Fitting a helical minibinder to an ArsR family regulator

The site on this ArsR family transcriptional regulator from Bacteroidota posed a mixed chemical problem. Its helices presented leucine, valine, isoleucine and alanine side chains, bordered by acidic residues and a lysine, so a binder had to cover a greasy surface while accommodating the charges around it. The structures and binding outcomes described here were all predicted from modeled complexes, and none was measured.

Target sequence: MATEKVMDDEKRVDKAAYVLKAVAHPLRIKIIQMLNDSKELNVSTIYKNLNAEQSLISHHLINMRDKGILDIRRSGKNIYYFLVDTAVAEVIDCIYKSKILA

Starting binder, 89 residues: MARENRELIEEMTRLAMDVYRRYPNLNEEEQSDLIALFLLIALFYKEARKLPPGQAIPRRVRRRVRQVFLRMLRQLRRKIRRHLRRGGQ

A model of the two together, with the target as the first chain:
């Protein structure tokens, strides 16, 4: 238990660092914040609200999904993105208004 | 919070803040790397706060966090040094 849990915790540190490096991008942070607030959104809503090109937003969404940060849910003809784990948004909230990033 | 956790947070924060204050003109890649350092600090802080007062995050985990942080910092400093050398002539 203790030895296996400690090794598992170290792997979690490495995985966390991997995820944090993947989301350390201003546009991705905005996307994550939107998904945290609205629970799930389709691509159209995201790129329109961010006033960004669809292809650019789709690229970020697909990349974050491939890394396990986001996932999709299909409802009828619509595809909605949602956060796999809200923890990433909570970390961002810790420094959202921090002068460290301003 | 346990002294061991606080000491690691202060060490990482001091190092990331040194980069932030010393280099006002980071390029996009360097800015993202610096953001990643602060996100790692925030994550460690958040995890440390979950523990009972006085209980430290296990030493092996703290050591790994420091190792990862320092590796990312070295990579960022190397990128900055190259950037300034070209720009500074």
């Amino acid at each position: 238990m203790a030895t296996e849990k400690v090794m598992d915790d170290e792997k979690r540190v490495d995985k966390a660092a991997y995820v944090l490096k993947a989301v350390a991008h201003p546009l991705r942070i905005k996307i994550i914040q939107m998904l945290n607030d609205s629970k799930e959104l389709n691509v159209s809503t995201i790129y329109k609200n961010l006033n960004a090109e669809q292809s650019l937003i789709s690229h970020h969404l697909i990349n974050m999904r491939d890394k396990g940060i986001l996932d999709i849910r299909r409802s009828g003809k619509n595809i909605y993105y949602f956060l796999v784990d809200t923890a990433v948004a909570e970390v961002i909230d810790c420094i959202y208004k921090s002068k460290i990033l301003a | 919070m346990a002294r061991e956790n606080r000491e690691l947070i202060e060490e990482m924060t001091r190092l990331a803040m040194d980069v932030y204050r010393r280099y006002p003109n980071l390029n996009e890649e360097e800015q993202s790397d610096l953001i990643a350092l602060f996100l790692l600090i925030a994550l460690f802080y958040k995890e440390a706060r979950k523990l009972p007062p006085g209980q430290a995050i296990p030493r092996r985990v703290r050591r790994r966090v420091r190792q990862v942080f320092l590796r990312m910092l070295r990579q960022l400093r190397r990128k900055i040094r190259r950037h300034l050398r070209r720009g500074g002539q």

In the starting model, the binder's second helix lay across the hydrophobic patch, while its third ran along the target from Val6 to Lys21. Each variant was built on the best design so far, the working design, and compared with it.

The first variant, Y20R, was predicted to bind less well than the working design. Binder Tyr20, in the first helix, had made no steady contact, whereas arginine reached target Pro26. The pose shifted and gained a salt bridge from binder Arg6 to target Asp37, but the second helix lost contacts with target Val91, Ile95 and Ile100. That exchange of hydrophobic burial for peripheral contacts probably explained the loss.

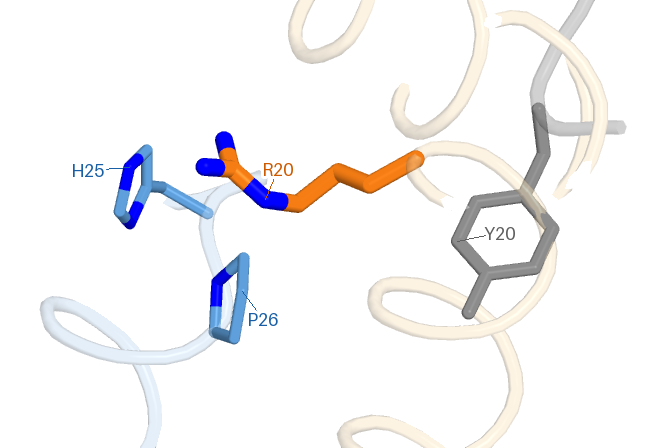
Y20R near target His25 and Pro26, with the old binder laid onto the new pose, the old side chain gray, the new one orange and target residues blue. Dashes in these pictures mark polar contacts in a single prediction; the discussion ignores those that don't recur across predictions.

Together, L39M and R64Y greatly weakened the predicted interaction. Binder Leu39 had nestled among target Leu20, Ala24, Ile92 and Ile95, and Arg64 had formed a salt bridge with target Asp14, which tyrosine could not reproduce. The variant could not be docked reliably, leaving either edit suspect.

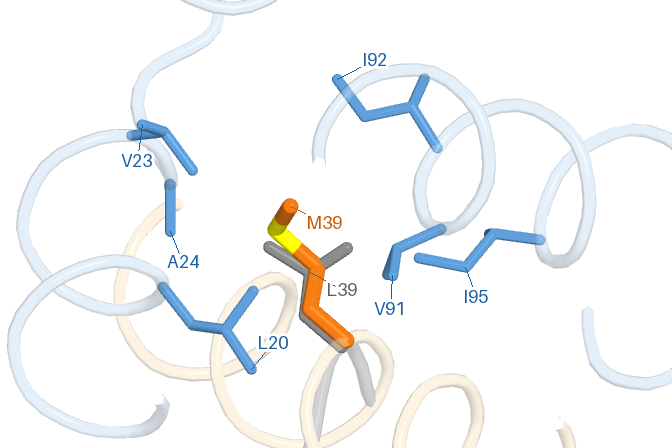
L39M beside target Leu20, Ala24, Ile92 and Ile95.

F38V and R64E came next, and predicted binding declined steeply. No dependable complex emerged. Valine shortened a binder side chain that had touched target Ile100, while glutamate put a negative charge where Arg64 had faced target Glu10 and Asp14. Repulsion was plausible, but was not tested alone.

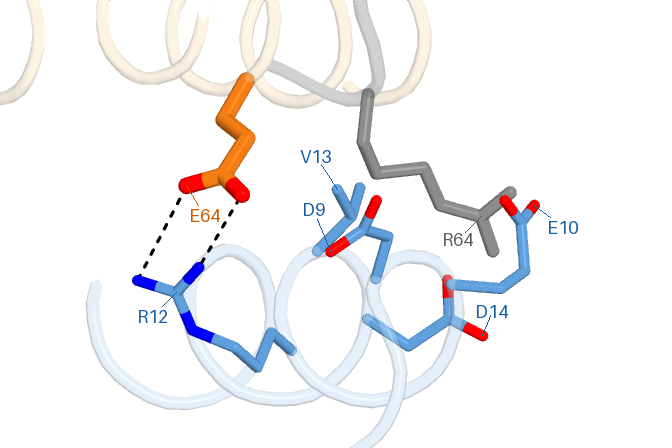
R64E beside target Asp9, Glu10 and Asp14.

The computed verdict on S32W with Q75P was a large loss, and the binder's placement became uncertain. Its Ser32 had hydrogen bonded to the backbone of target Ala24, and its Gln75 had only grazed target Lys21. Tryptophan may have crowded that loop, or proline may have disrupted the third helix.

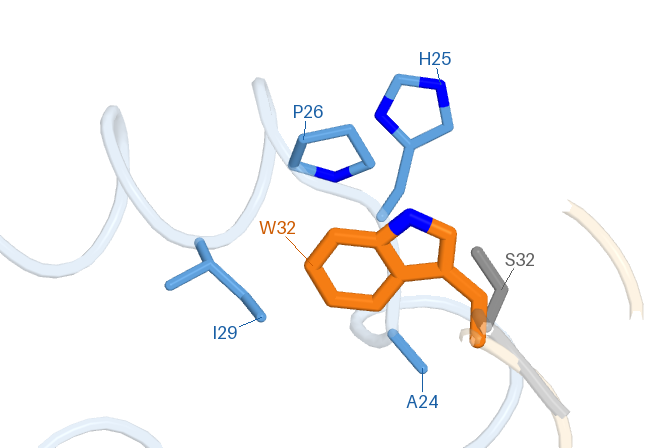
S32W beside target Ala24, His25 and Pro26.

For R60K with V65W, the predicted effect on binding was essentially nil. The new third-helix residues kept their predecessors' partners, target Val6 and Val13 respectively. Elsewhere, contacts with target Ile100 and Lys21 lapsed, and binder Lys79 approached the like-charged Lys21. The edits were not kept.

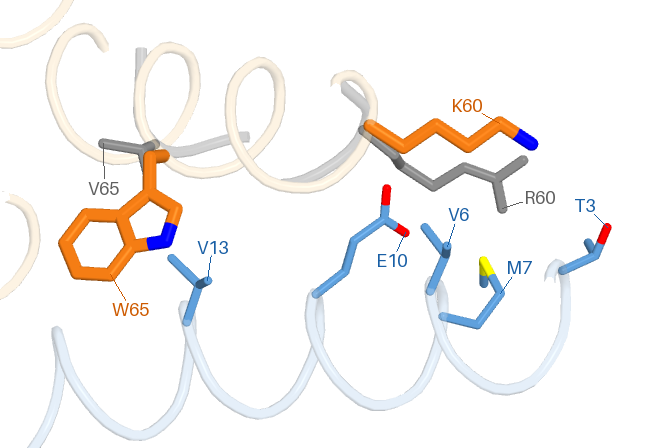
R60K and V65W near target Val6, Glu10 and Val13.

Modeling placed L40K with K46E far below the working design, without a trustworthy pose. Binder Leu40 had rested against target Leu20, and Lys46 had paired with target Glu90. One edit thus brought charge to a hydrophobic contact and the other reversed half of a salt bridge; either could have been costly.

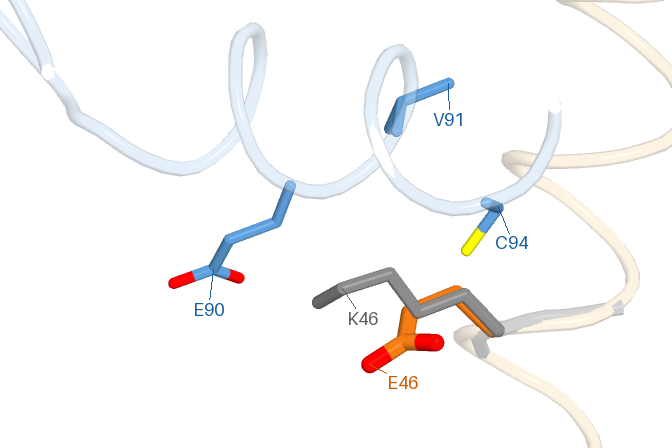
K46E near target Glu90, Val91 and Cys94, with the variant laid onto the earlier pose.

T13Y and K46R together strengthened the predicted interaction. Binder Thr13 had lacked a steady partner, but tyrosine reached from the first helix to target Leu101. Arg46 preserved the Glu90 salt bridge while giving up the lysine's contact with target Cys94, and binder Tyr45 replaced Phe38 against target Ile100. The longer reach at position 13 may have helped, though credit could not be divided. Both edits entered the working design.

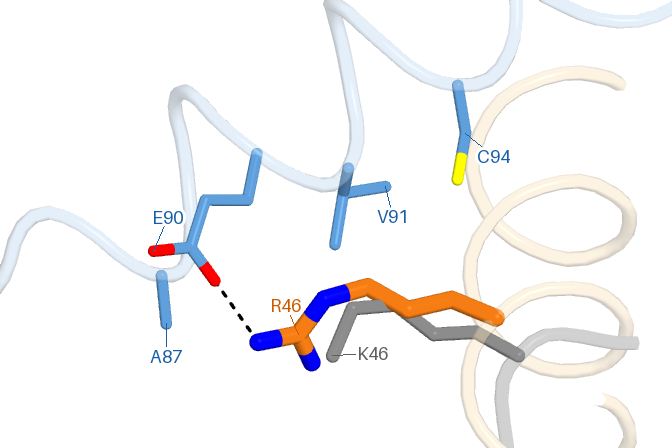
K46R beside target Ala87, Glu90, Val91 and Cys94.

The next edit was M72L, and predicted binding fell sharply. Binder Met72, in the third helix, had lain against target Lys21, which leucine scarcely reached. Binder Lys79 moved near that lysine, and Tyr45 left target Ile100. Methionine's flexible length may have suited the lysine's hydrocarbon stem, although similar contact changes had accompanied R60K with V65W at no apparent cost.

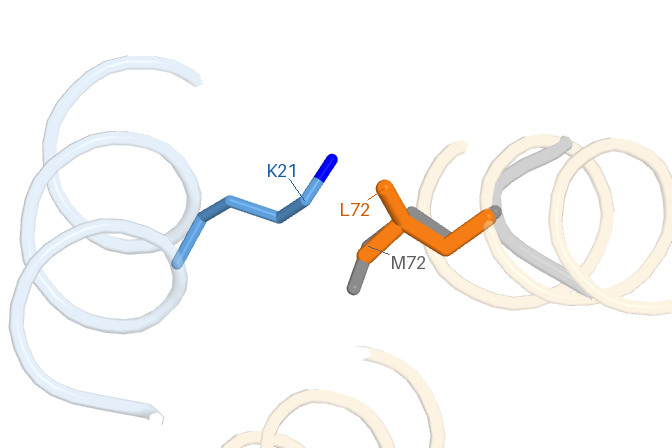
M72L beside target Lys21.

The prediction for L39V with A42L was a heavy loss, with no reliable docking. The pair shortened the binder's central leucine and enlarged Ala42, which had sat against target Val91 and Ile95. A cavity at one position or crowding at the other could have been responsible.

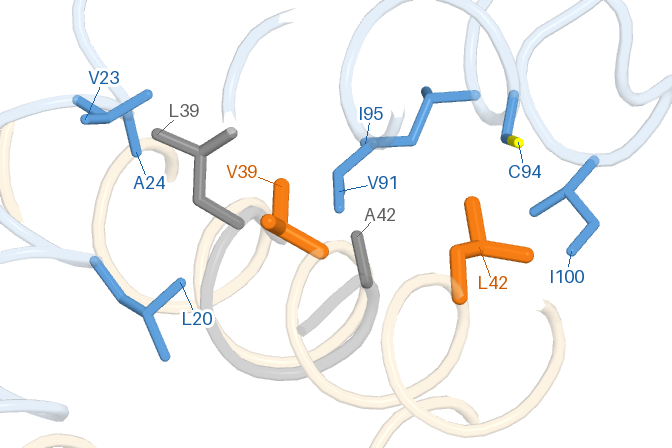
L39V and A42L near target Leu20, Ala24, Val91 and Ile95.

L43G had a favorable effect on computed binding and was carried forward. Binder Leu43 had contacted target Leu20 and Val91, whereas glycine only brushed Val91, and binder Leu40 also drew back from Leu20. The contacts did not explain this gain, particularly as glycine usually destabilizes a helix.

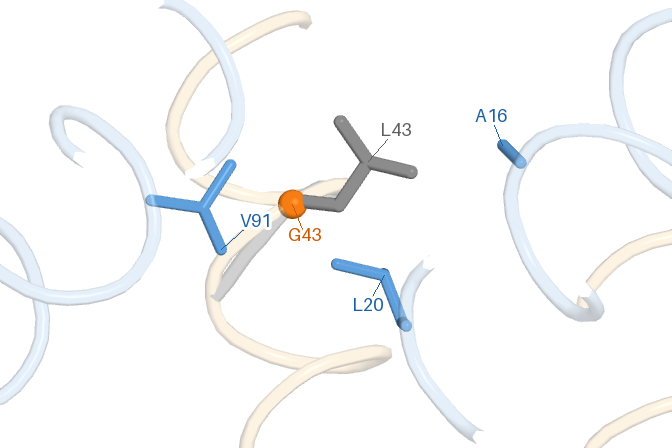
L43G near target Ala16, Leu20 and Val91.

Modeling put L40F below the working design. Binder Leu40 was by then only skimming target Leu20, and phenylalanine instead engaged target Val13 and Ala17. The rigid ring may have fitted awkwardly, but the new contacts offered no clear reason for the decline.

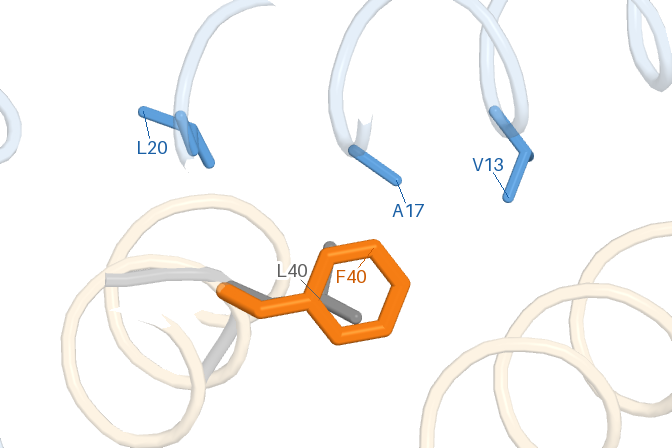
L40F beside target Val13, Ala17 and Leu20.

Y13L with L39I severely weakened predicted binding and left the pose unresolved. Binder Tyr13 had been touching target Ile100 and Leu101 and hydrogen bonding to the Leu101 backbone, and leucine lacked its hydroxyl. Isoleucine kept the greasiness of binder Leu39 but branched closer to the backbone, perhaps a poor match for the pocket. Their effects could not be separated.

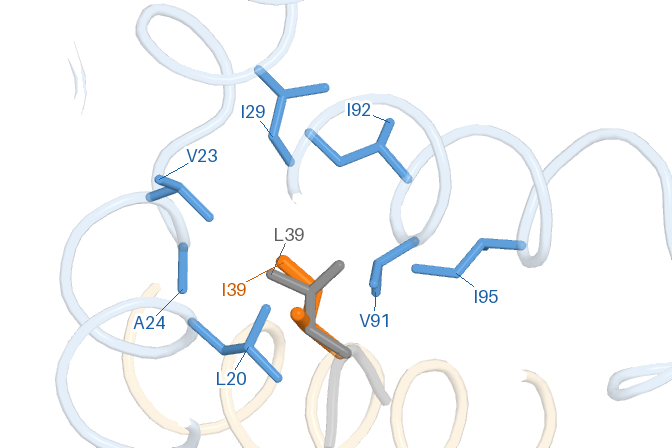
L39I near target Leu20, Val23, Ala24, Ile92 and Ile95.

With A36D and L40M, the predicted outcome was a steep decline, and no convincing complex formed. Binder Ala36 had sat against target Lys21, with Leu40 at the edge of target Leu20. Aspartate might in principle pair with the lysine, but may have been too large or too buried here; the methionine remained a possible cause too.

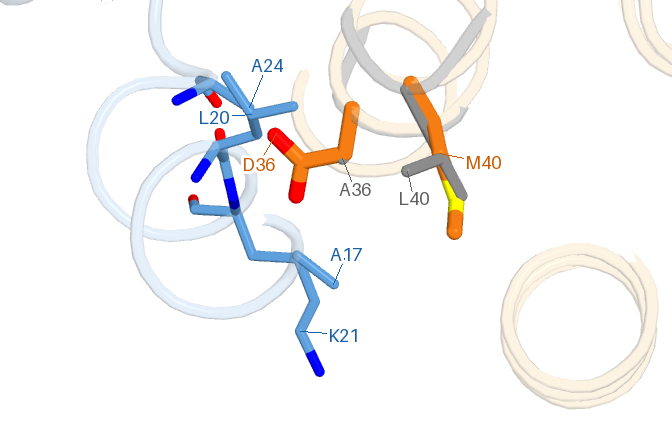
A36D and L40M near target Ala17, Leu20 and Lys21, with the variant laid onto the earlier pose.

The computed result for A42V was a large loss. Binder Ala42 had contacted target Ile95, whereas valine met Val91 instead. Since this edit stood alone, it suggested that the second helix approached the target too closely here to accept a branched side chain.

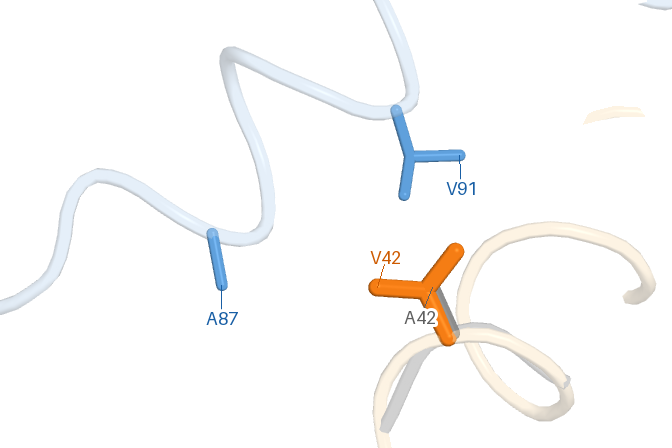
A42V near target Ala87 and Val91, with the old binder laid onto the new pose.

L39Q had a strongly unfavorable predicted effect, and the binder no longer docked dependably. Its Leu39 had been enclosed by target Leu20, Val23, Ala24, Ile92 and Ile95. An amide would probably have shed its water there without finding hydrogen bond partners, the most direct evidence that this position needed a nonpolar residue.

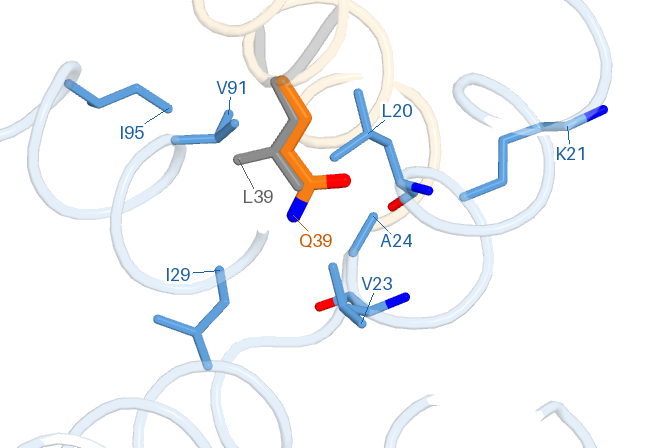
L39Q near target Leu20, Val23, Ala24 and Ile95, with the variant laid onto the earlier pose.

A36G came out below the working design in predicted binding. The methyl group of binder Ala36 had touched target Lys21, while glycine made only glancing contact with target Ala24. Losing that small contact, or some helical stability, could have accounted for the drop.

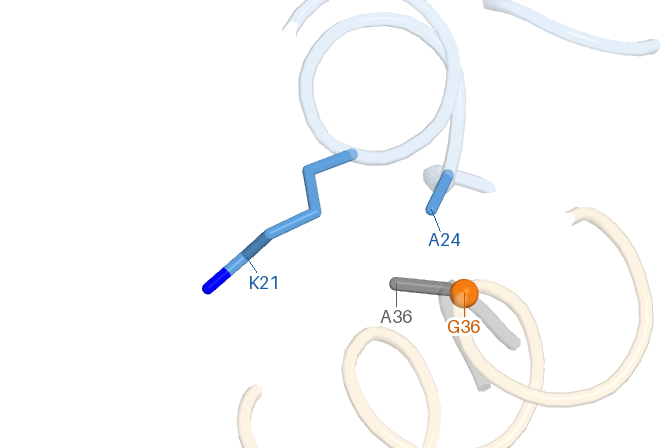
A36G beside target Lys21 and Ala24.

L39M paired with R46E greatly weakened the modeled interaction. Binder Met39 retained the leucine's partners and added target Val91. Glu46 touched target Cys94, as did binder Ala42, but placed its negative charge beside target Glu90, where arginine had formed a salt bridge. Repulsion was the more obvious explanation, though methionine was never tested alone.

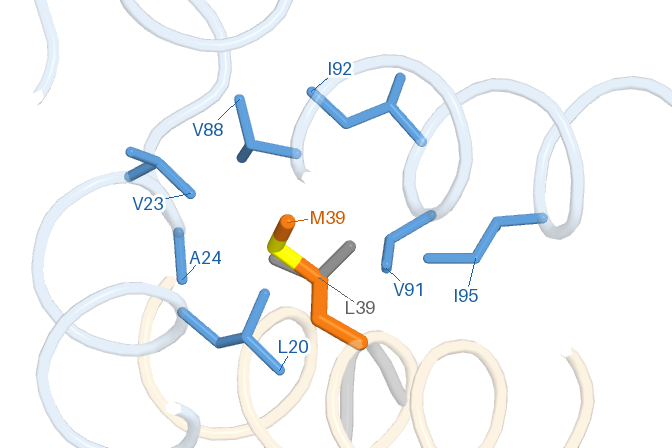
L39M among target Leu20, Val23, Ala24, Val91, Ile92 and Ile95.

S32D and G43W were introduced together, and predicted binding improved. Binder Asp32 traded the serine's hydrogen bond to the target Ala24 backbone for contacts with Ala24 and His25. Where glycine had hardly reached the target, Trp43 spanned Val13, Ala16, Leu20 and Val91. Binder Leu40 regained target Leu20, and Ala42 met Cys94. The indole plausibly filled space between the target's helices, but its share of the gain was not isolated. Both edits were kept.

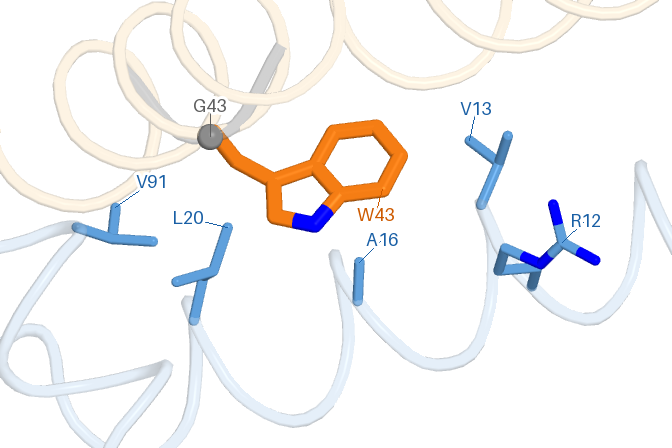
G43W beside target Val13, Ala16, Leu20 and Val91.

The prediction for F38V with W43I was a large loss, with no settled pose. Binder Phe38 had contacted target Ile100, and Trp43 had covered the patch around target Leu20 and Val91. Both aromatics became smaller, branched residues. Lost surface was a possible cause, but glycine had been accepted at position 43, and F38V had appeared in an earlier large loss.

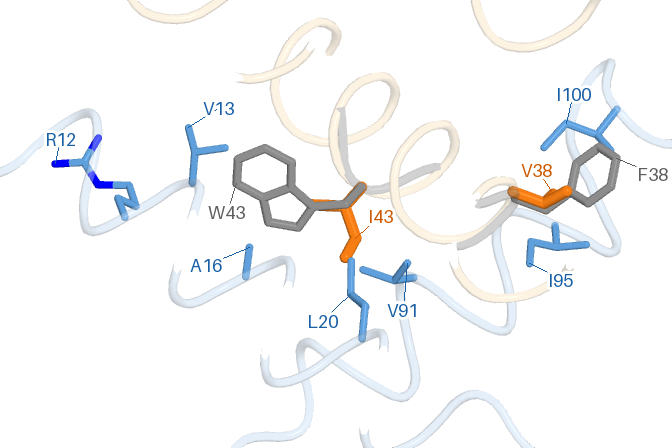
W43I and F38V near target Val13, Leu20, Val91 and Ile100, with the variant laid onto the earlier pose.

The best design overall therefore carried T13Y, S32D, L43W (by way of glycine) and K46R. It was predicted to bind far better than the starting design, with a confidently modeled interface.

Final binder: MARENRELIEEMYRLAMDVYRRYPNLNEEEQDDLIALFLLIAWFYREARKLPPGQAIPRRVRRRVRQVFLRMLRQLRRKIRRHLRRGGQ

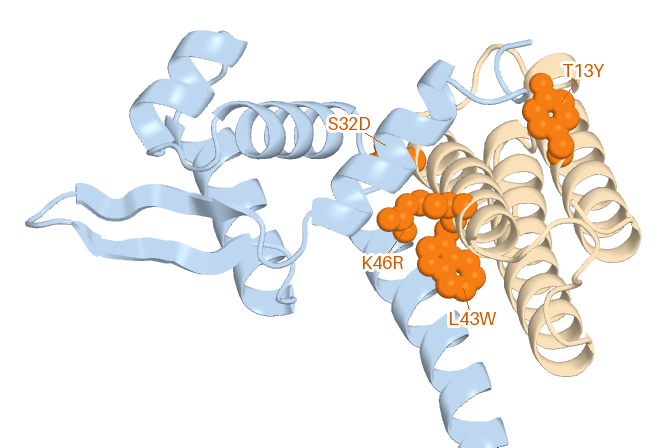
The final complex, with the target pale blue, the binder pale orange and side chains that differ from the start as orange spheres.

The predictions favored a closely fitted second helix. Its anchor was binder Leu39, among target Leu20, Ala24, Ile92 and Ile95, flanked by alanines at 36 and 42 and leucine at 40. The best design placed Trp43 across target Val13, Ala16, Leu20 and Val91, though size alone was no guide there, since glycine had outperformed leucine. Binder Met72 suited target Lys21. At the margins, and supported only by combined edits, Tyr13 and Phe38 met target Ile100, Asp32 lay against His25, and Arg46 and Arg64 paired with target Glu90 and Asp14.

The models argued against a polar residue at binder position 39, valine at 42, glycine at 36, phenylalanine at 40, leucine at 72 and arginine at 20. Less directly, they disfavored acids at 46 and 64, where the target's own negative charges called for positive partners.